Q: The target is NADH:ubiquinone oxidoreductase from Chromatiaceae, possibly just one domain of it.

Target sequence: MRKLAALVLLVISAPLTGNNDGLIDDFNDESSSSRLGTDWRLVTDRVMGGVSDARMQRRSVDGQRALCLSGAVSLENNGGFVQINLDLSRSGLLDASAFDGVRLVARGNDAEYNVHLKTPATRLPWQSYRATMTAGPAWQEHRLPFASFHPHRLVPALDPARLKRLGIVAIGRAMSADICIAEIGFYQDPPAQ

Starting minibinder, 63 residues: SDEELERDIEDTYEQIAAVEDDSDEQKELEDELADLLRELYYRQYGVPSDHMTNQQIMYHFLM

Backbone model:
């Protein structure tokens, strides 16, 4: 009898660049691509028959180049979200284990927004790791520790060595979405050394 | 297998997100997703979902 060799596909995570600034995108280059070589996408609950409406737009806001999500989240037709999201690697996973969390510079309409992370453990579209921030009207830095990203509809804790996608999400209630991001990436707490 | 079903669900969802909203292609993909979700429903609950519309099966899982 022939033995069947199981092919194990190892997905190799790539670290961020050697400067360790952790930057994903600052929206200042001429390219629409992130520094990871991937593009931001707008996704709404229209993927499930909802009627929310949004636009994703590059703007200059108070002298800062930014990516902005604006629109209206509606719960009609069993919907309830709009988002912008970004694959964190062109062909694999991003290893952010050298960092302590997600950092972004944002302004908005005083509403609460989620940051969602996807990994190979988020096998289904409704699964994610979620953290929350409030986007006030002035530009402000937000630091979201990886430990604050809680699993939604799955059990394993977030593995920051295997990041697949990041999203900025307005979800769960009827609301206006109005948020701009001037910078997004990872941060590292000062080392004890 | 359960892994094949989960992969097909994720792939179909990603295709829906990549096509033009309200297009015929999106509607066909939404119908395909609903069929996959009905299979998942059957595997989870042991009963058919014939009493649910496609919108109801989508809501059950996606929200």
């Amino acid at each position: 009898m022939r033995k069947l060799a199981a092919l194990v596909l190892l997905v190799i995570s790539a670290p961020l660049t050697g400067n360790n600034d952790g930057l994903i995108d600052d929206f200042n280059d001429e390219s629409s691509s992130s520094r990871l070589g991937t593009d931001w996408r707008l996704v709404t609950d229209r993927v499930m028959g909802g009627v929310s409406d949004a636009r994703m737009q590059r703007r200059s806001v108070d002298g800062q180049r930014a990516l902005c999500l604006s629109g209206a989240v509606s719960l009609e037709n069993n919907g309830g979200f709009v988002q912008i999201n970004l694959d964190l690697s062109r062909s694999g996973l991003l290893d952010a284990s050298a960092f302590d969390g997600v950092r972004l510079v944002a302004r908005g309409n005083d509403a609460e927004y989620n940051v969602h992370l996807k990994t190979p453990a988020t096998r289904l579209p409704w699964q994610s790791y979620r953290a929350t921030m409030t986007a006030g009207p002035a530009w402000q830095e937000h630091r979201l520790p990886f430990a604050s990203f809680h699993p939604h509809r799955l059990v394993p804790a977030l593995d920051p060595a295997r990041l697949k996608r990041l999203g900025i999400v307005a979800i769960g209630r009827a609301m206006s979405a109005d948020i701009c991001i001037a910078e997004i990436g990872f941060y590292q707490d000062p080392p004890a050394q | 297998s359960d892994e094949e079903l989960e992969r097909d669900i994720e792939d179909t969802y990603e295709q829906i997100a990549a096509v033009e909203d309200d297009s015929d292609e999106q509607k066909e993909l939404e119908d395909e997703l609903a069929d996959l979700l009905r299979e998942l429903y059957y595997r989870q609950y042991g009963v058919p979902s014939d009493h649910m519309t496609n919108q109801q099966i989508m809501y059950h899982f996606l929200m």

What is the site like?

A: It is mostly loops, including target residues N77 to G80 and R123 to W126, along with a helical stretch from R46 to M48 and strand residues such as R41 and R165. All structures and binding effects here are computed, not measured. Each design alters the incumbent, the best design so far.

Q: What does Q55M do in the binder's third helix?

A: Q55 hydrogen-bonds to the backbone of target N77. The change is predicted to weaken binding, so the start remains the incumbent. The new complex cannot be modelled reliably, but methionine lacks glutamine's amide, and losing that bond is a plausible cause.

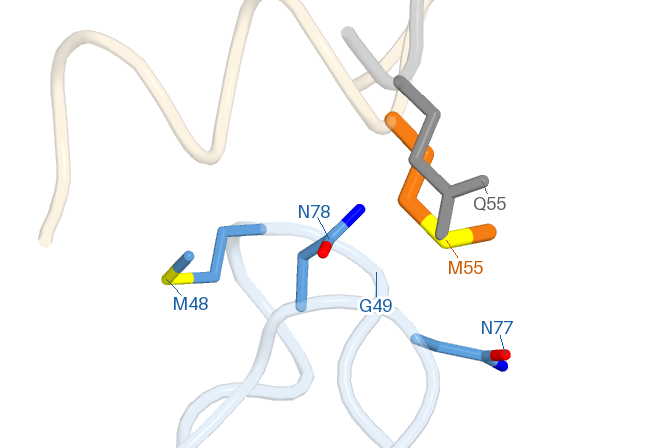
Q55M is shown with the old side chain in gray, the new one in orange, and target M48, G49, N77 and N78 in blue. In every panel, a dashed line is a polar contact in that particular model; some don't hold up in repeat predictions, and the text doesn't count them.

Q: And E10D, in the first helix?

A: E10 only grazes target R123, L124, P125 and K164. This is a predicted gain, and the design becomes the incumbent. The shorter D10 keeps the charge and still brushes R123, L124 and P125; these faint contacts do not explain the improvement.

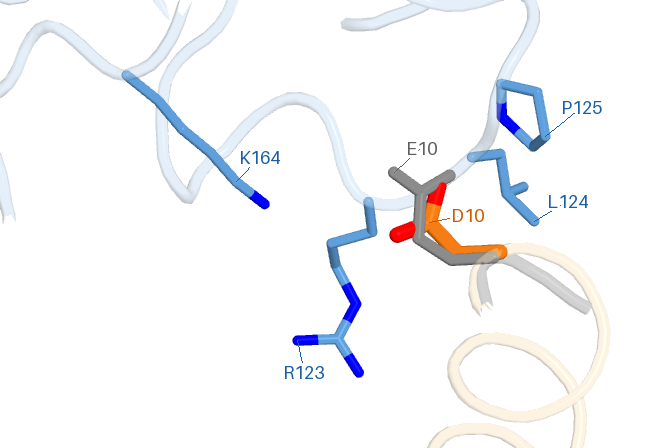
E10D is shown with target R123, L124, P125 and K164.

Q: What about the same shortening further along, E14D?

A: E14 forms salt bridges with target R41 and R165. Shortening it is predicted to diminish binding, so E14 stays. D14 pairs only with R165, suggesting that glutamate's extra length is needed to reach R41 as well.

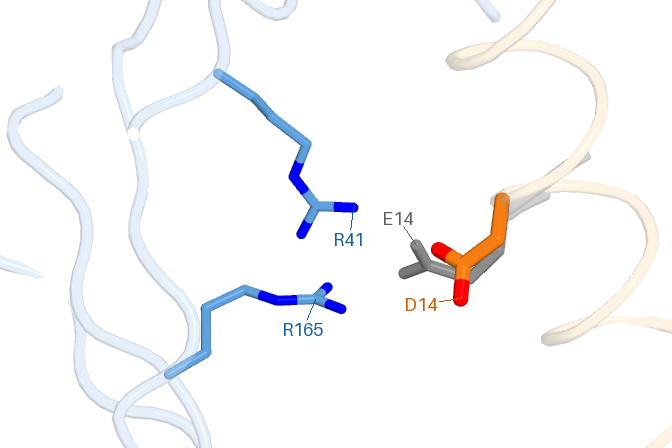
E14D appears beside target R41 and R165.

Q: How does E30R fare in the second helix?

A: E30 has only glancing contact with target R46, V47, M48 and G49. The change is predicted to boost binding greatly and is carried forward. R30 hydrogen-bonds to the R46 backbone and lies against V47, M48 and G49. Its long stem probably supplies packing while its tip donates a bond that glutamate cannot. Elsewhere, binder Y59 gains contact with target M48, and binder M63 loses target G79.

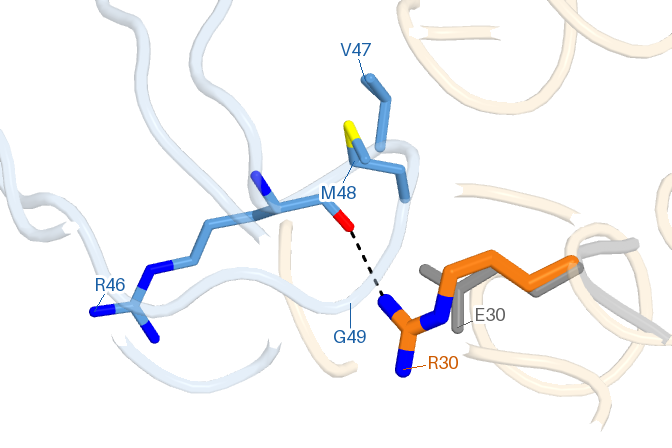
E30R is drawn with target R46, V47, M48 and G49.

Q: What happens with Y59M, in the third helix?

A: Y59 rests against target M48 and N78. The result is a predicted loss, and the incumbent stands. M59 keeps N78 but lets go of M48, though that alone need not be the cause.

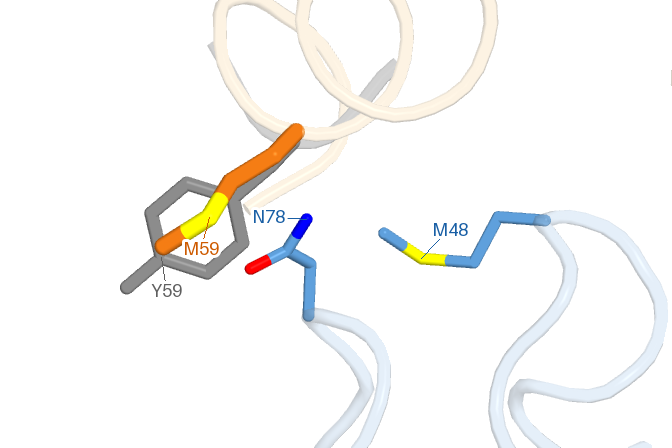
Y59M is shown near target M48 and N78.

Q: And F61V, in that same helix?

A: F61 packs against target W126, and its backbone hydrogen-bonds to target R153. Valine is predicted to be very harmful and is not kept. V61 retains these contacts, but a small branched side chain probably covers tryptophan less well than a ring. Binder Q55, Y59 and M63 also lose packing against target N77, M48 and G80, respectively, while binder E6 gains some against target R123.

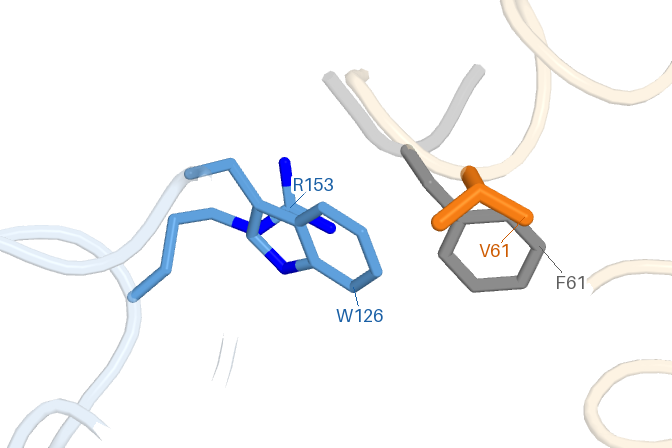
F61V appears with target W126 and R153.

Q: What about its neighbor, with H60Y?

A: H60 hardly reaches target R153. Predicted binding is about the same, so the incumbent holds. Y60 is just as peripheral, which probably leaves its larger ring little to do.

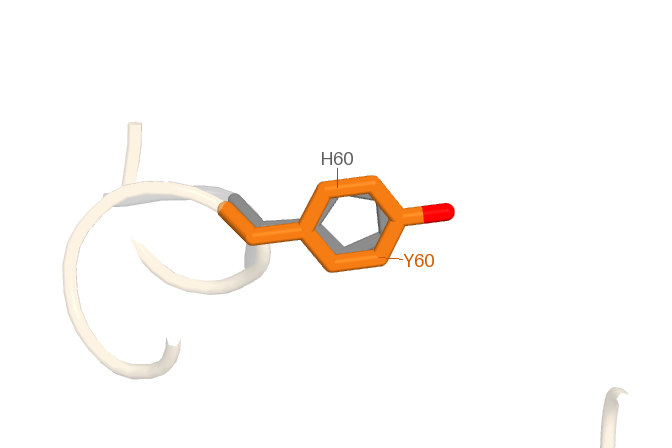
H60Y is shown with no target residue close enough to draw.

Q: Back in the first helix, what does I16L do?

A: I16 sits against target V47. The swap is predicted to be harmless but brings no advantage, so I16 stays. L16 meets V47 too, suggesting that either hydrophobic shape fits.

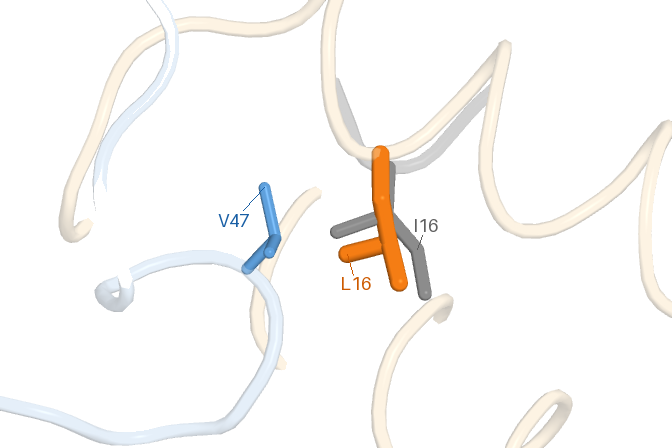
I16L is drawn beside target V47.

Q: How about H60F?

A: The histidine, again, only skims target R153. Binding is predicted to be essentially unchanged, and H60 remains. F60 is similarly marginal, consistent with the choice of ring mattering little here. Binder I9 loses contact with target W126 at no evident cost.

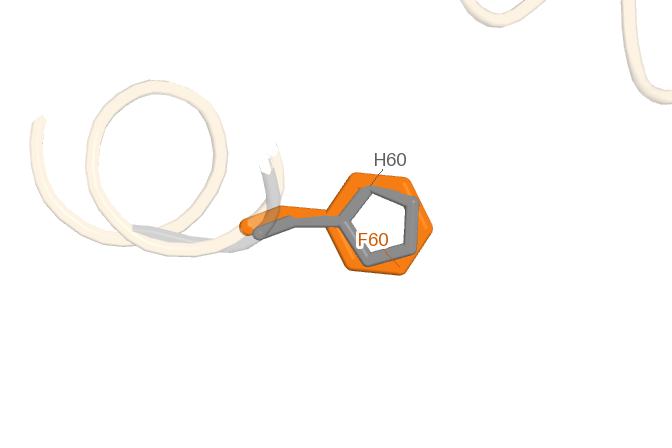
H60F appears with no target residue near enough to include.

Q: What comes of Q26D, in the second helix?

A: Q26 lightly brushes target R46 and V47. The change is predicted to weaken binding sharply and is dropped. D26 has no consistent target contact, and binder R30 loses its bond to the R46 backbone and its packing against target M48 and G49. Binder Q55 gains a bond to the G49 backbone and binder M63 reaches target G79, without compensating. An acid one turn from R30 may draw that arginine away from the target.

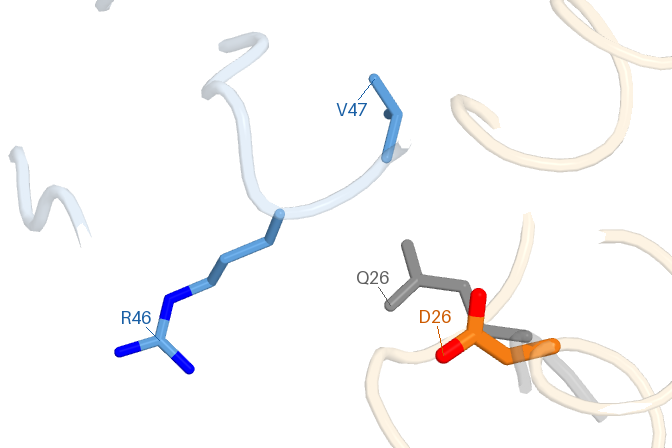
Q26D is shown with target R46 and V47.

Q: What if D10E restores the starting residue?

A: D10 sits at the fringe of target R123, L124 and P125. The prediction is roughly neutral, so D10 stays. E10 makes the same faint contacts. Aspartate's earlier advantage may therefore depend on the rest of the design, or may not be robust.

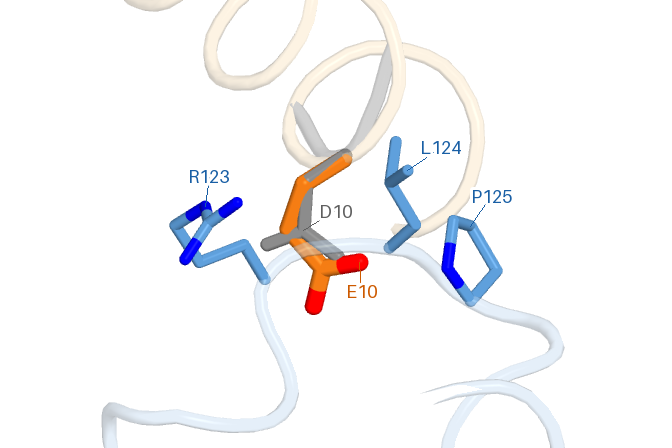
D10E appears near target R123, L124 and P125.

Q: And F61W?

A: F61 lies against target W126, with its backbone bonded to target R153. Tryptophan is predicted to be harmless, though it does not displace the incumbent. W61 preserves these contacts, while binder I9 slips off W126. Taken with valine, this suggests that the position needs a large, probably aromatic, side chain.

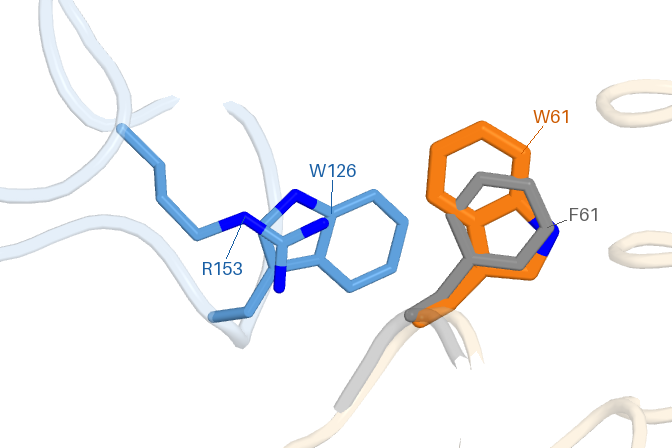
F61W is drawn with target W126 and R153.

Q: What does removing a hydroxyl with Y59F do?

A: Y59 contacts target M48 and N78. Predicted binding hardly moves, and the incumbent is retained. F59 keeps only N78, as methionine does, so losing M48 cannot by itself explain methionine's predicted loss. The hydroxyl seems dispensable.

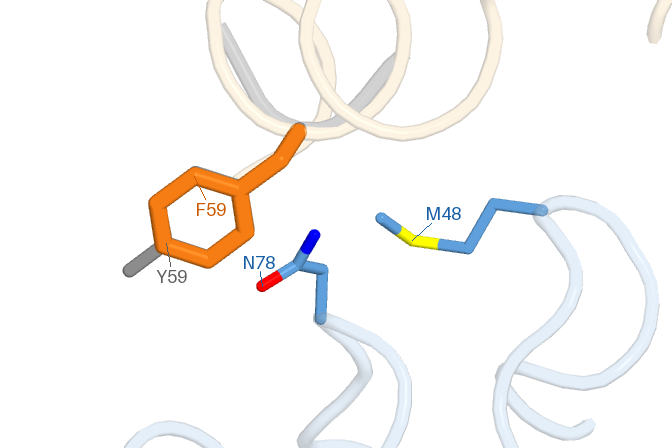
Y59F is shown beside target M48 and N78.

Q: And removing the side chain with Y59G?

A: That takes away the ring resting on target M48 and N78. It is predicted to strengthen binding, giving a new incumbent. G59 scarcely meets either residue, but binder L62 gains target P125 and binder M63 regains target G79, while binder Q55 loses packing against target N77. Glycine may let the end of the helix settle in a way that methionine and the rings do not.

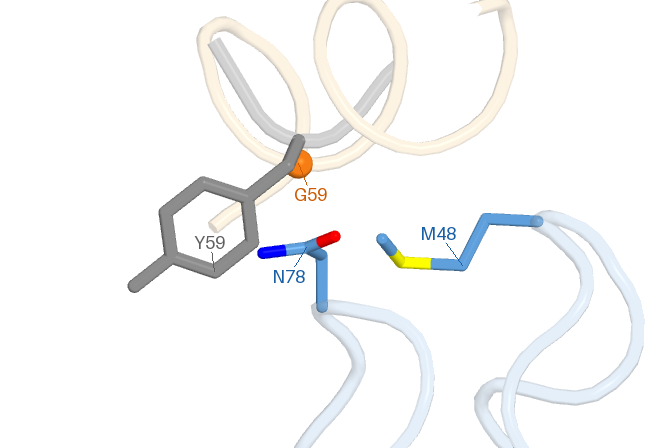
Y59G appears with target M48 and N78.

Q: How does I16Q compare?

A: I16 makes a hydrophobic contact with target V47. Glutamine brings a predicted loss, so isoleucine stays. Q16 still meets V47 and hydrogen-bonds to its backbone, and binder A17, D21 and D22 add contacts with target V43, T44 and R46, respectively. However, binder R30 loses V47 and binder L62 loses target P125. Since leucine is tolerated, burying a polar amide may cost more than the new bonds repay.

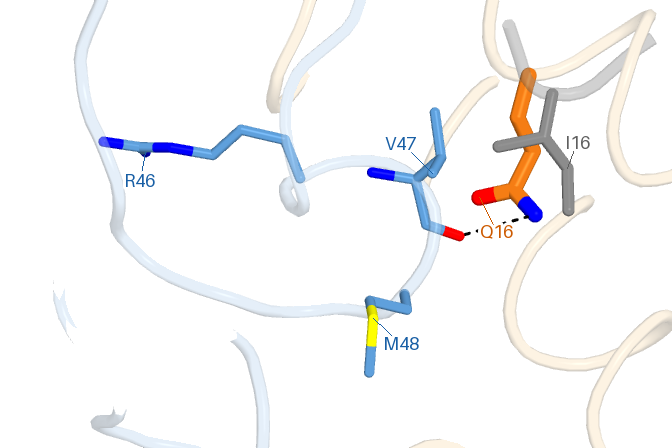
I16Q is drawn with target R46, V47 and M48.

Q: What about M63N, at the binder's tail?

A: M63 nestles among target M48, G79, G80 and I171. The change is predicted to diminish binding and is set aside. N63 rests on target N78 instead, probably being too short and polar for methionine's niche. Binder A17 also gains target V43, while binder I9 loses target W126.

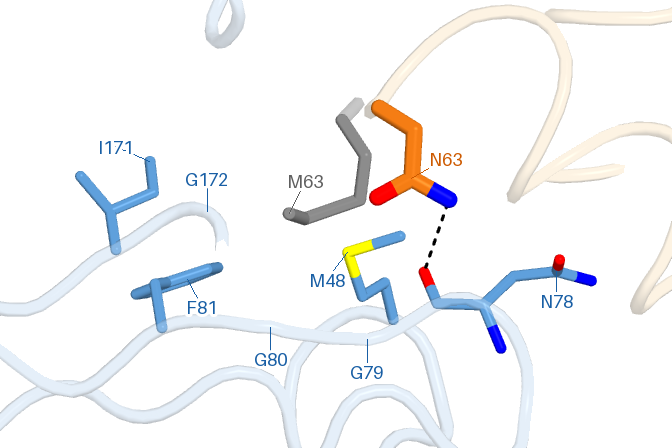
M63N is shown with target M48, N78, G79, G80, F81, I171 and G172.

Q: Which design is best overall?

A: The one carrying E10D, E30R and Y59G. It shows a large predicted gain over the start, and its interface is modelled with confidence.

Final sequence: SDEELERDIDDTYEQIAAVEDDSDEQKELRDELADLLRELYYRQYGVPSDHMTNQQIMGHFLM

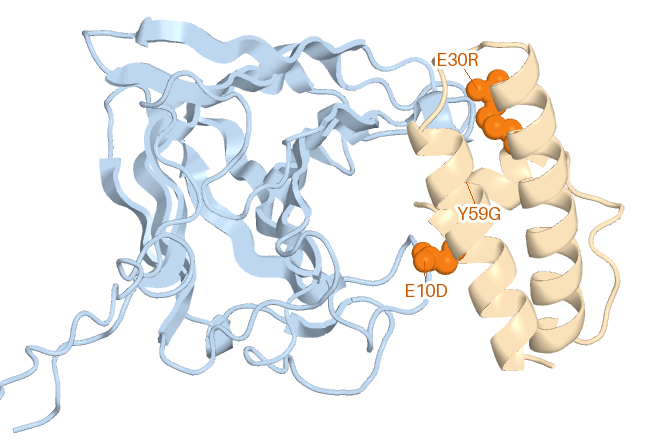
The whole final complex has the target in pale blue and the binder in pale orange, with side chains that differ from the start as orange spheres.

Q: So what does this target want from a binder?

A: Around target R46 to G49, the predictions favor arginine at binder position 30, glutamine retained at 26, and isoleucine or leucine at 16. They favor a large ring at binder 61 against target W126, and glutamate at binder 14 to span target R41 and R165. Near the target's N77 to G80 loop, they favor a hydrogen-bonding glutamine at binder 55, glycine at 59 and a long hydrophobic methionine at 63. Binder I9, Y13, L37, L40, M58 and L62 supply further packing, and E6 and D22 form salt bridges, though none of these is varied. Binder position 60 accepts other rings, and the preference for aspartate at 10 is uncertain.

The predictions disfavor a shorter acid at binder 14, polar amides at 16 or 63, and methionine at 55 or 59. Most of all, they disfavor valine at 61 and aspartate at 26.